# Reading a Nanobody Interface on a Spore Coat Protein

The target, a spore coat protein from Clostridia (possibly one domain of it): MSQQLSQKDLLYLTDHLDIEKQQVQMFTESANQCSDPQCKRMFQDIANMHQRHFDTLSKHISSGRMMS

The starting binder, a 121-residue nanobody: QVQLQESGGGLVQPGGSLRLSCAASGRISSNYKASWFRQAPGKEREFVAVAMGSGGDTFYADSVQGRFTVSRDDAKNTVYLQMNSLKPEDTAVYYCAIYDRDYYGDISDYWGQGTQVTVSS

Spore coat proteins help form the protective shell around bacterial spores. These binding calls come from structure prediction, not from experiment, and whether any of these designs really binds is unknown. Numbering simply runs along each chain, so the nanobody positions do not follow an antibody numbering scheme.

## The site

The starting nanobody is modelled against two helical stretches of the target. One runs from Q7 to K21 and offers both greasy residues (L10, L11, L17) and acidic ones (D15, D18). The other contributes F54, S58, I61 and S62.

All three binder loops take part. In CDR1, K33 makes salt bridges with target D15 and D18. In CDR2, V50 packs against L10, F59 sits among L17, F54 and S58, and D57 pairs with K21. In CDR3, Y99 and I107 lie against L11, while R101 forms a salt bridge with D15. Framework residues such as F37 and F47 add more greasy contact.

Each round below makes one or more substitutions in the best design so far, called the baseline.

## From the base of CDR3 to the edge of CDR2

Q: What does a slightly larger side chain do in CDR3, with A97->V?

A: The variant ranks higher, so V97 joins the baseline. The contacts don't account for it: A97 only grazes target Q7, V97 has no steady target contact, and the binder's S35 loses its hydrogen bond to Q7. One inference is that the bulkier valine helps by supporting the nanobody's own loop.

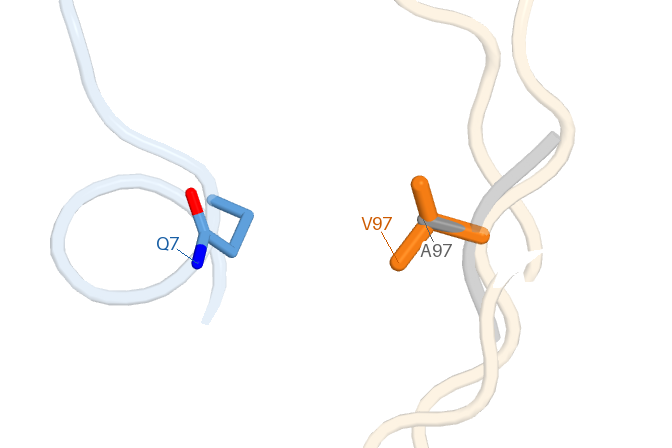
Close-up of A97->V near target Q7, with the old side chain in gray, the new one in orange and the target in blue. Throughout, dashed lines are the polar contacts of just the one model drawn; the text follows the consensus of the predictions, so the two can differ.

Q: At the CDR2 edge, how does F59->Y fare, a change that adds one hydroxyl to the ring?

A: It is inferior by the score, and F59 stays. The phenylalanine packs on target L17, F54 and S58; the tyrosine keeps L17 and S58 but loses F54. A likely reason is that the added polar group suits these greasy neighbours less well.

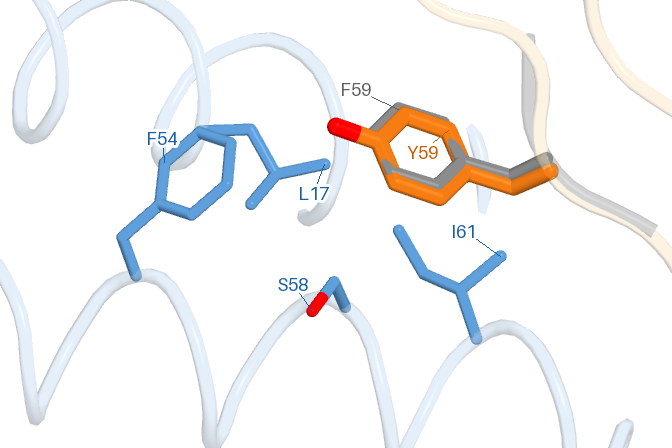
Close-up of F59->Y with target residues L17, F54, S58 and I61.

## The basic residues facing D15 and D18

Q: K33 in CDR1 faces two target acids. What if another basic residue takes its place, K33->R?

A: Computed binding is about level, so the baseline is unchanged. R33 keeps its contacts with target T14 and its salt bridge with D15. It gives up the one with D18, while its side chain gains a hydrogen bond to the backbone of L11. Presumably the retained positive charge is why so little changes.

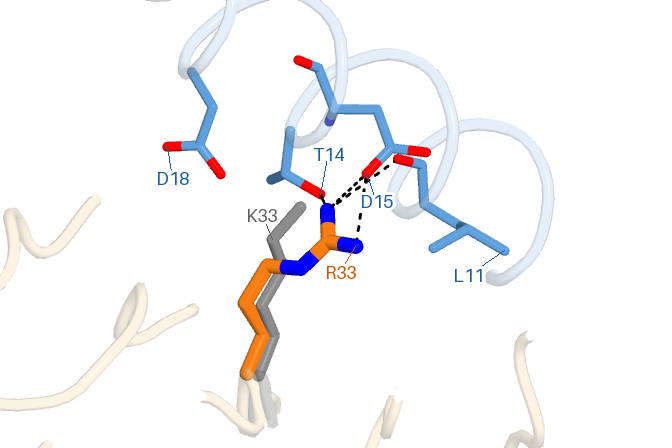
Close-up of K33->R with target residues L11, T14, D15 and D18.

Q: R101 in CDR3 also reaches D15. What follows from R101->H?

A: A predicted loss, and R101 is kept. The arginine's salt bridge with target D15 shrinks to a glancing touch from H101. Elsewhere, K33 loses its hydrogen bond to T14 and D62 no longer packs on S62. Histidine is shorter than arginine and often uncharged, which probably makes it a poorer partner for an acid.

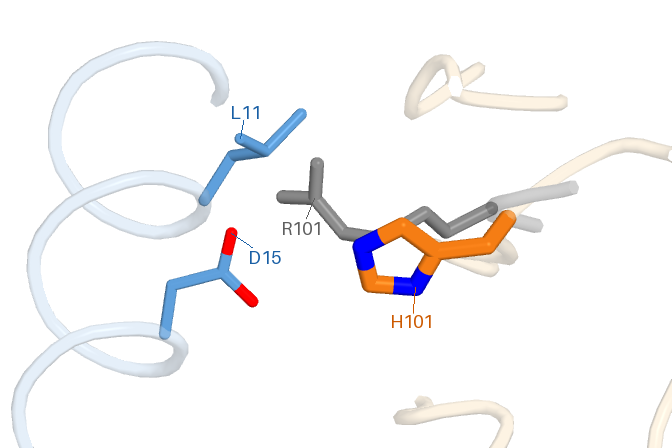
Close-up of R101->H with target residues L11 and D15.

Q: What happens when all three loops change at once, with K33->V + M52->L + Y99->M?

A: The modelled interaction gets weaker, and none of the three is carried forward. V33 loses both salt bridges and merely brushes target T14. L52 still packs on T14, as M52 does. M99 keeps the packing of Y99 on Q7, L10 and L11 but lacks its side-chain hydrogen bond to the backbone of Q7. Removing the charge at 33 is a plausible cause, though the round cannot separate it from the other two.

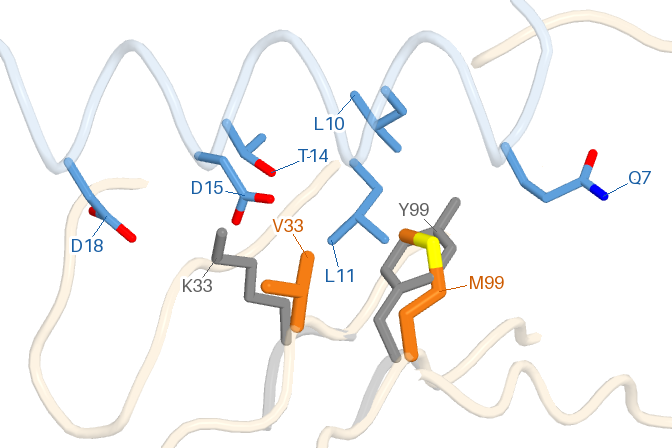
Close-up of Y99->M and K33->V with target residues Q7, L10, L11, T14, D15 and D18.

## The greasy patch at L10 and L11

Q: V50 in CDR2 packs on target L10. How does the slightly larger V50->I compare?

A: It ranks lower, leaving V50 in the baseline. The listed contact is the same before and after, packing on L10, so the contacts don't explain the drop. Perhaps there is little room for the extra carbon.

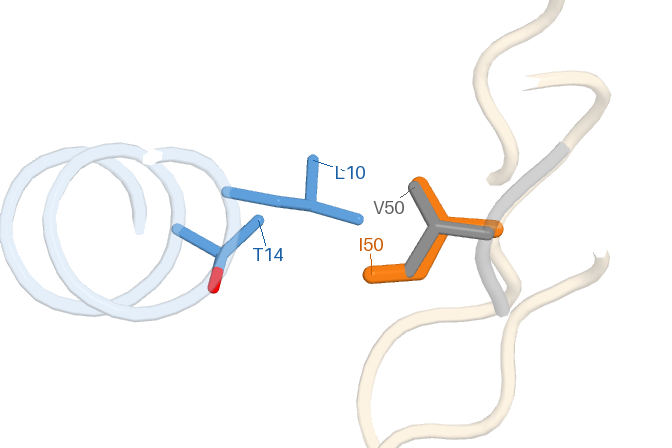
Close-up of V50->I with target residues L10 and T14.

Q: In CDR3, what does Y99->I do by swapping an aromatic ring for a branched aliphatic chain?

A: Computed binding goes down, and Y99 remains. The tyrosine packs on target Q7, L10 and L11 and bonds to the backbone of Q7. The isoleucine keeps only the two leucines, and K33 loses its hydrogen bond to T14. The smaller side chain's loss of Q7 may be what costs it.

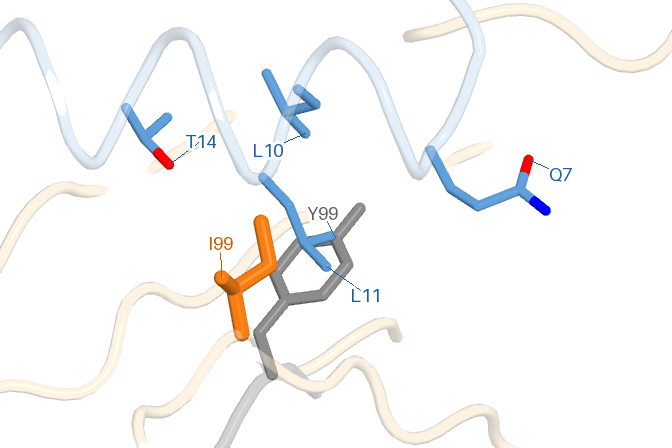
Close-up of Y99->I with target residues Q7, L10, L11 and T14.

Q: And if the ring stays but its hydroxyl goes, alongside two CDR changes: N31->R + G53->S + Y99->F?

A: This combination is also inferior by the score, and the baseline holds. F99 packs on target L10 and L11 but loses Q7 altogether. R31, like N31, has no steady contact, and S53 just grazes D18. K33 loses its bond to T14 and its salt bridge with D15, and E44 lets go of Q4; new packing by E46 on Q4, F59 on I61 and I107 on D15 does not make up for it. Weaker hold on Q7 and D15 fits the result, but no single substitution can be blamed.

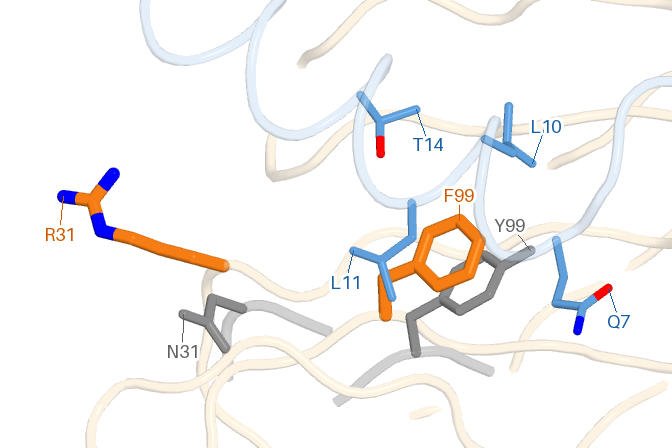
Close-up of Y99->F and N31->R with target residues Q7, L10, L11 and T14.

Q: What of a leucine at the same position, in N31->K + Y99->L + D100->E?

A: The trio is superior by the score, and all three enter the baseline. L99 gives up the tyrosine's hydrogen bond yet still packs on target Q7, L10 and L11. K31 makes no steady contact, as N31 made none, while E100 lightly touches L11 where D100 touched nothing. The binder's D109 also gains a hydrogen bond and packing on Q7. Leucine's greasy fit to the two target leucines is a reasonable part of the story, but the gain belongs to the set.

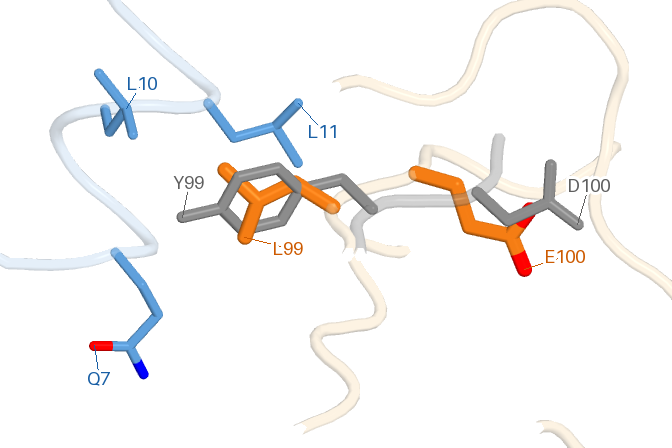
Close-up of Y99->L and D100->E with target residues Q7, L10 and L11.

## Ring size, polarity and charge across CDR2 and CDR3

Q: What does a larger ring at 59 bring, together with two CDR3 changes: F59->W + E100->Q + I107->T?

A: A large predicted loss, so the baseline stands. On paper the contacts look richer: W59 keeps target L17, F54 and S58, adds I61 and hydrogen-bonds to S58, while F47 gains L5. Q100 still only skims L11, and T107 still packs on it. The contacts therefore don't explain the fall; tryptophan's bulk may carry a cost they fail to show.

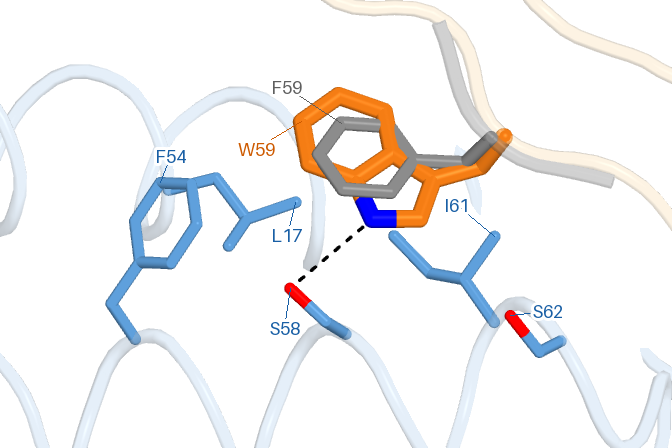
Close-up of F59->W with target residues L17, F54, S58, I61 and S62.

Q: Back at position 50, what does a polar side chain do in V50->Q?

A: It ranks far lower, and V50 is retained. Valine packs on target L10; with glutamine, the prediction does not settle on a reliable placement, so there are no new contacts to read. Setting a polar amide against a leucine is the probable problem.

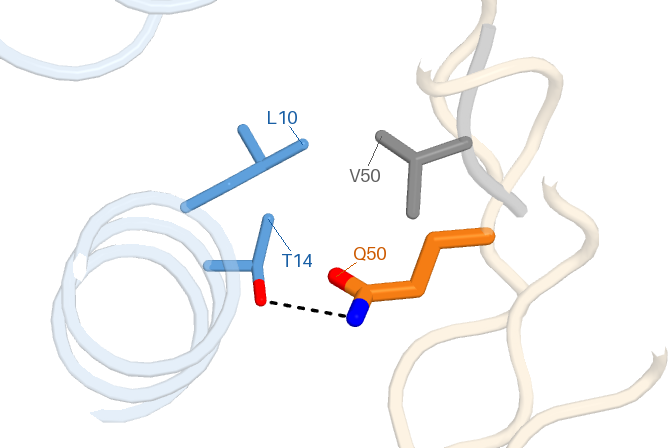
Close-up of V50->Q with target residues L10 and T14.

Q: How does position 99 take a positive charge, L99->K?

A: The modelled interaction gets much weaker, and L99 stays. The leucine packs on target Q7, L10 and L11, whereas the lysine variant yields no dependable pose. A charged group is likely to be poorly matched to those two leucines.

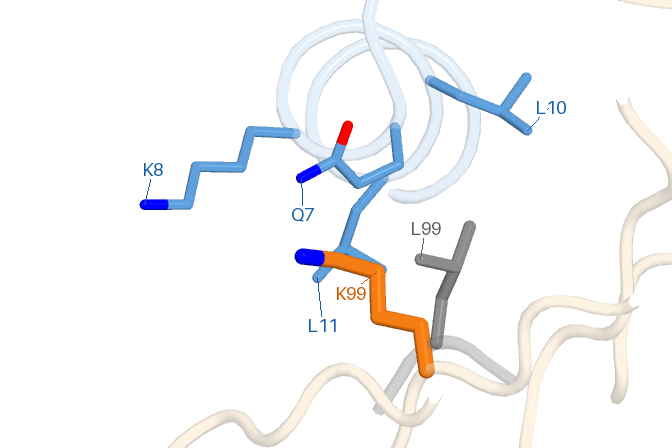
Close-up of L99->K, laid onto the earlier design's pose, with target residues Q7, K8, L10 and L11.

Q: What if the tryptophan comes with different partners, D57->P + F59->W + E100->R?

A: Computed binding drops sharply, and nothing is carried over. P57 cannot replace the salt bridge of D57 with target K21. W59 again keeps L17, F54 and S58 and adds I61 and a hydrogen bond to S58, with F47 again gaining L5. R100 only skims L11, as E100 does. The lost charge pair probably contributes, but its share can't be isolated.

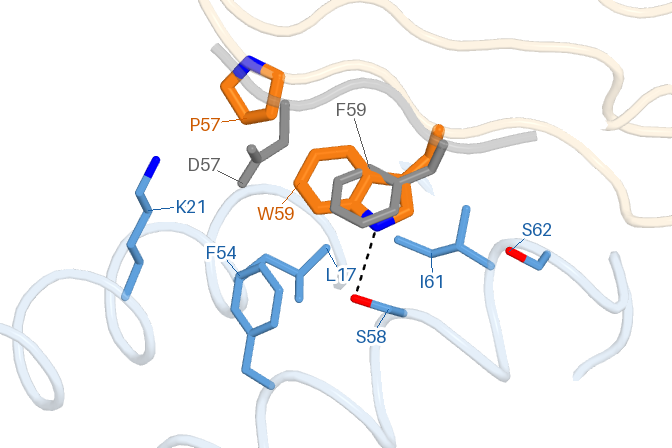
Close-up of F59->W and D57->P with target residues L17, K21, F54, S58, I61 and S62.

Q: What does trading the ring at 59 for an aliphatic chain do, in F59->I?

A: It ranks higher, and I59 becomes part of the baseline. The isoleucine itself touches less, giving up target L17, F54 and S58 for I61 alone. Its neighbours do more: M52 now packs on L17 and D18, and D57 on F54. The smaller side chain may leave them room to do so.

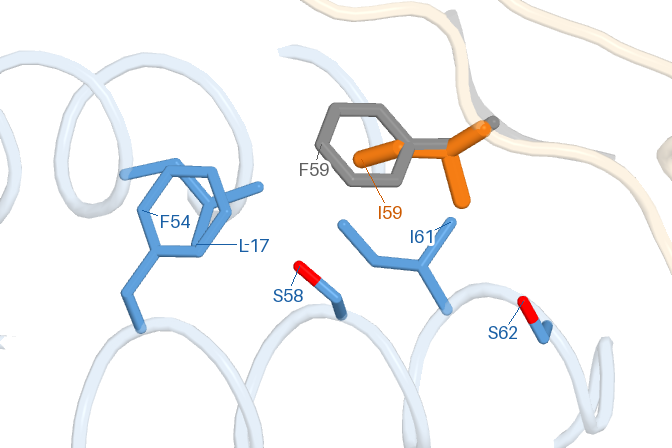
Close-up of F59->I with target residues L17, F54, S58, I61 and S62.

Q: How do three changes at the centre fare, V50->N + M52->T + R101->Y?

A: There is a large predicted loss, and all three are dropped. In the baseline, V50 packs on target L10 and T14, M52 on T14, L17 and D18, and R101 pairs with D15. The variant has no trustworthy pose, so its own contacts can't be read. Less greasy surface and a missing positive charge are together a likely cause, with no way to divide the blame.

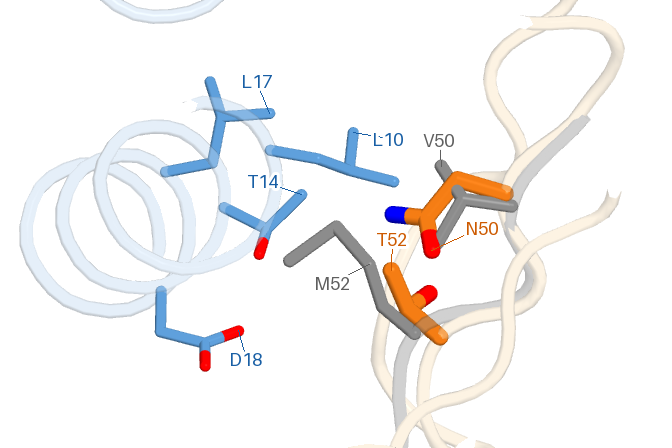
Close-up of M52->T and V50->N, laid onto the earlier design's pose, with target residues L10, T14, L17 and D18.

Q: Position 99 lies within reach of D15. What does L99->R do?

A: It is inferior by the score, and L99 keeps its place. R99 does form a salt bridge with target D15 and packs on D15 and L11, but it loses Q7 and L10. F37 gains L11 and I59 gains L17, while K33 loses its bond to T14, F37 loses S6 and E44 loses Q4. Apparently the new charge pair does not repay the lost greasy packing.

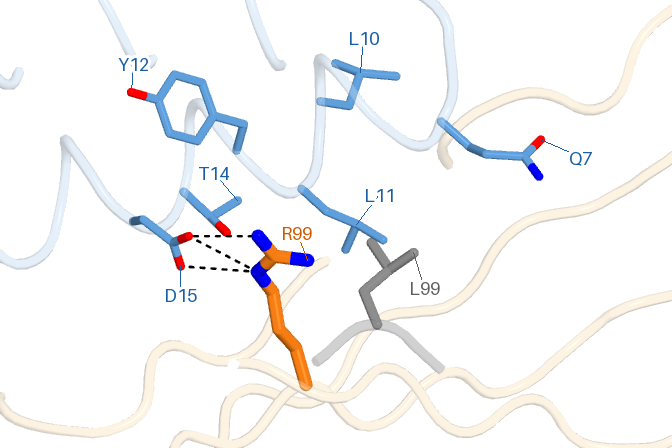
Close-up of L99->R with target residues Q7, L10, L11, Y12, T14 and D15.

## The design that comes out on top

The best-ranked design carries N31->K, F59->I, A97->V, Y99->L and D100->E. It ranks far higher than the start, and its modelled interface is held with moderate confidence.

The final sequence: QVQLQESGGGLVQPGGSLRLSCAASGRISSKYKASWFRQAPGKEREFVAVAMGSGGDTIYADSVQGRFTVSRDDAKNTVYLQMNSLKPEDTAVYYCVILERDYYGDISDYWGQGTQVTVSS

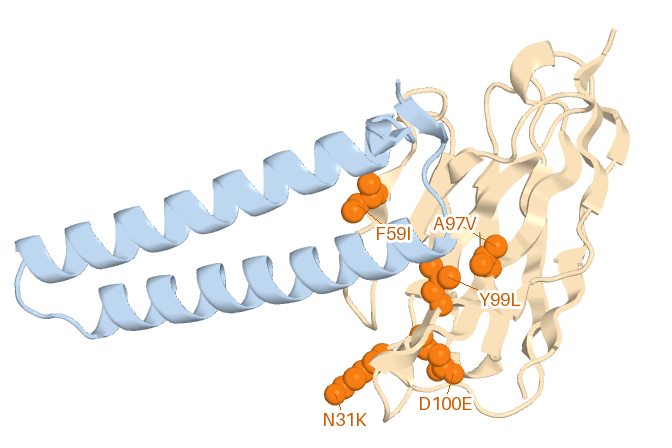
The whole final complex, with the target in pale blue, the binder in pale orange and the side chains that differ from the start as orange spheres.

## What this target wants from a binder

The predictions favor a greasy centre flanked by positive charge. Binder position 99 should be hydrophobic and keep its packing on target Q7, L10 and L11. Leucine does this in the best design, though it arrived with two other changes; isoleucine loses Q7 and ranks lower, and lysine and arginine fare worse than leucine.

Position 50 favors valine against L10. Isoleucine is a step down and glutamine a steep one, so polar side chains are best avoided there.

Near D15 and D18, position 33 wants a basic residue, with lysine and arginine about equal. Position 101 favors arginine over histidine. At 59, isoleucine beats phenylalanine, which beats tyrosine; tryptophan appears only in combinations that rank far lower, so it is a suspect rather than a proven fault.

Two points stay open. D57 pairs with K21 and seems worth keeping, but it was changed only alongside other residues. Valine at 97 is favored without any steady target contact, a reminder that contact lists don't capture everything the score responds to.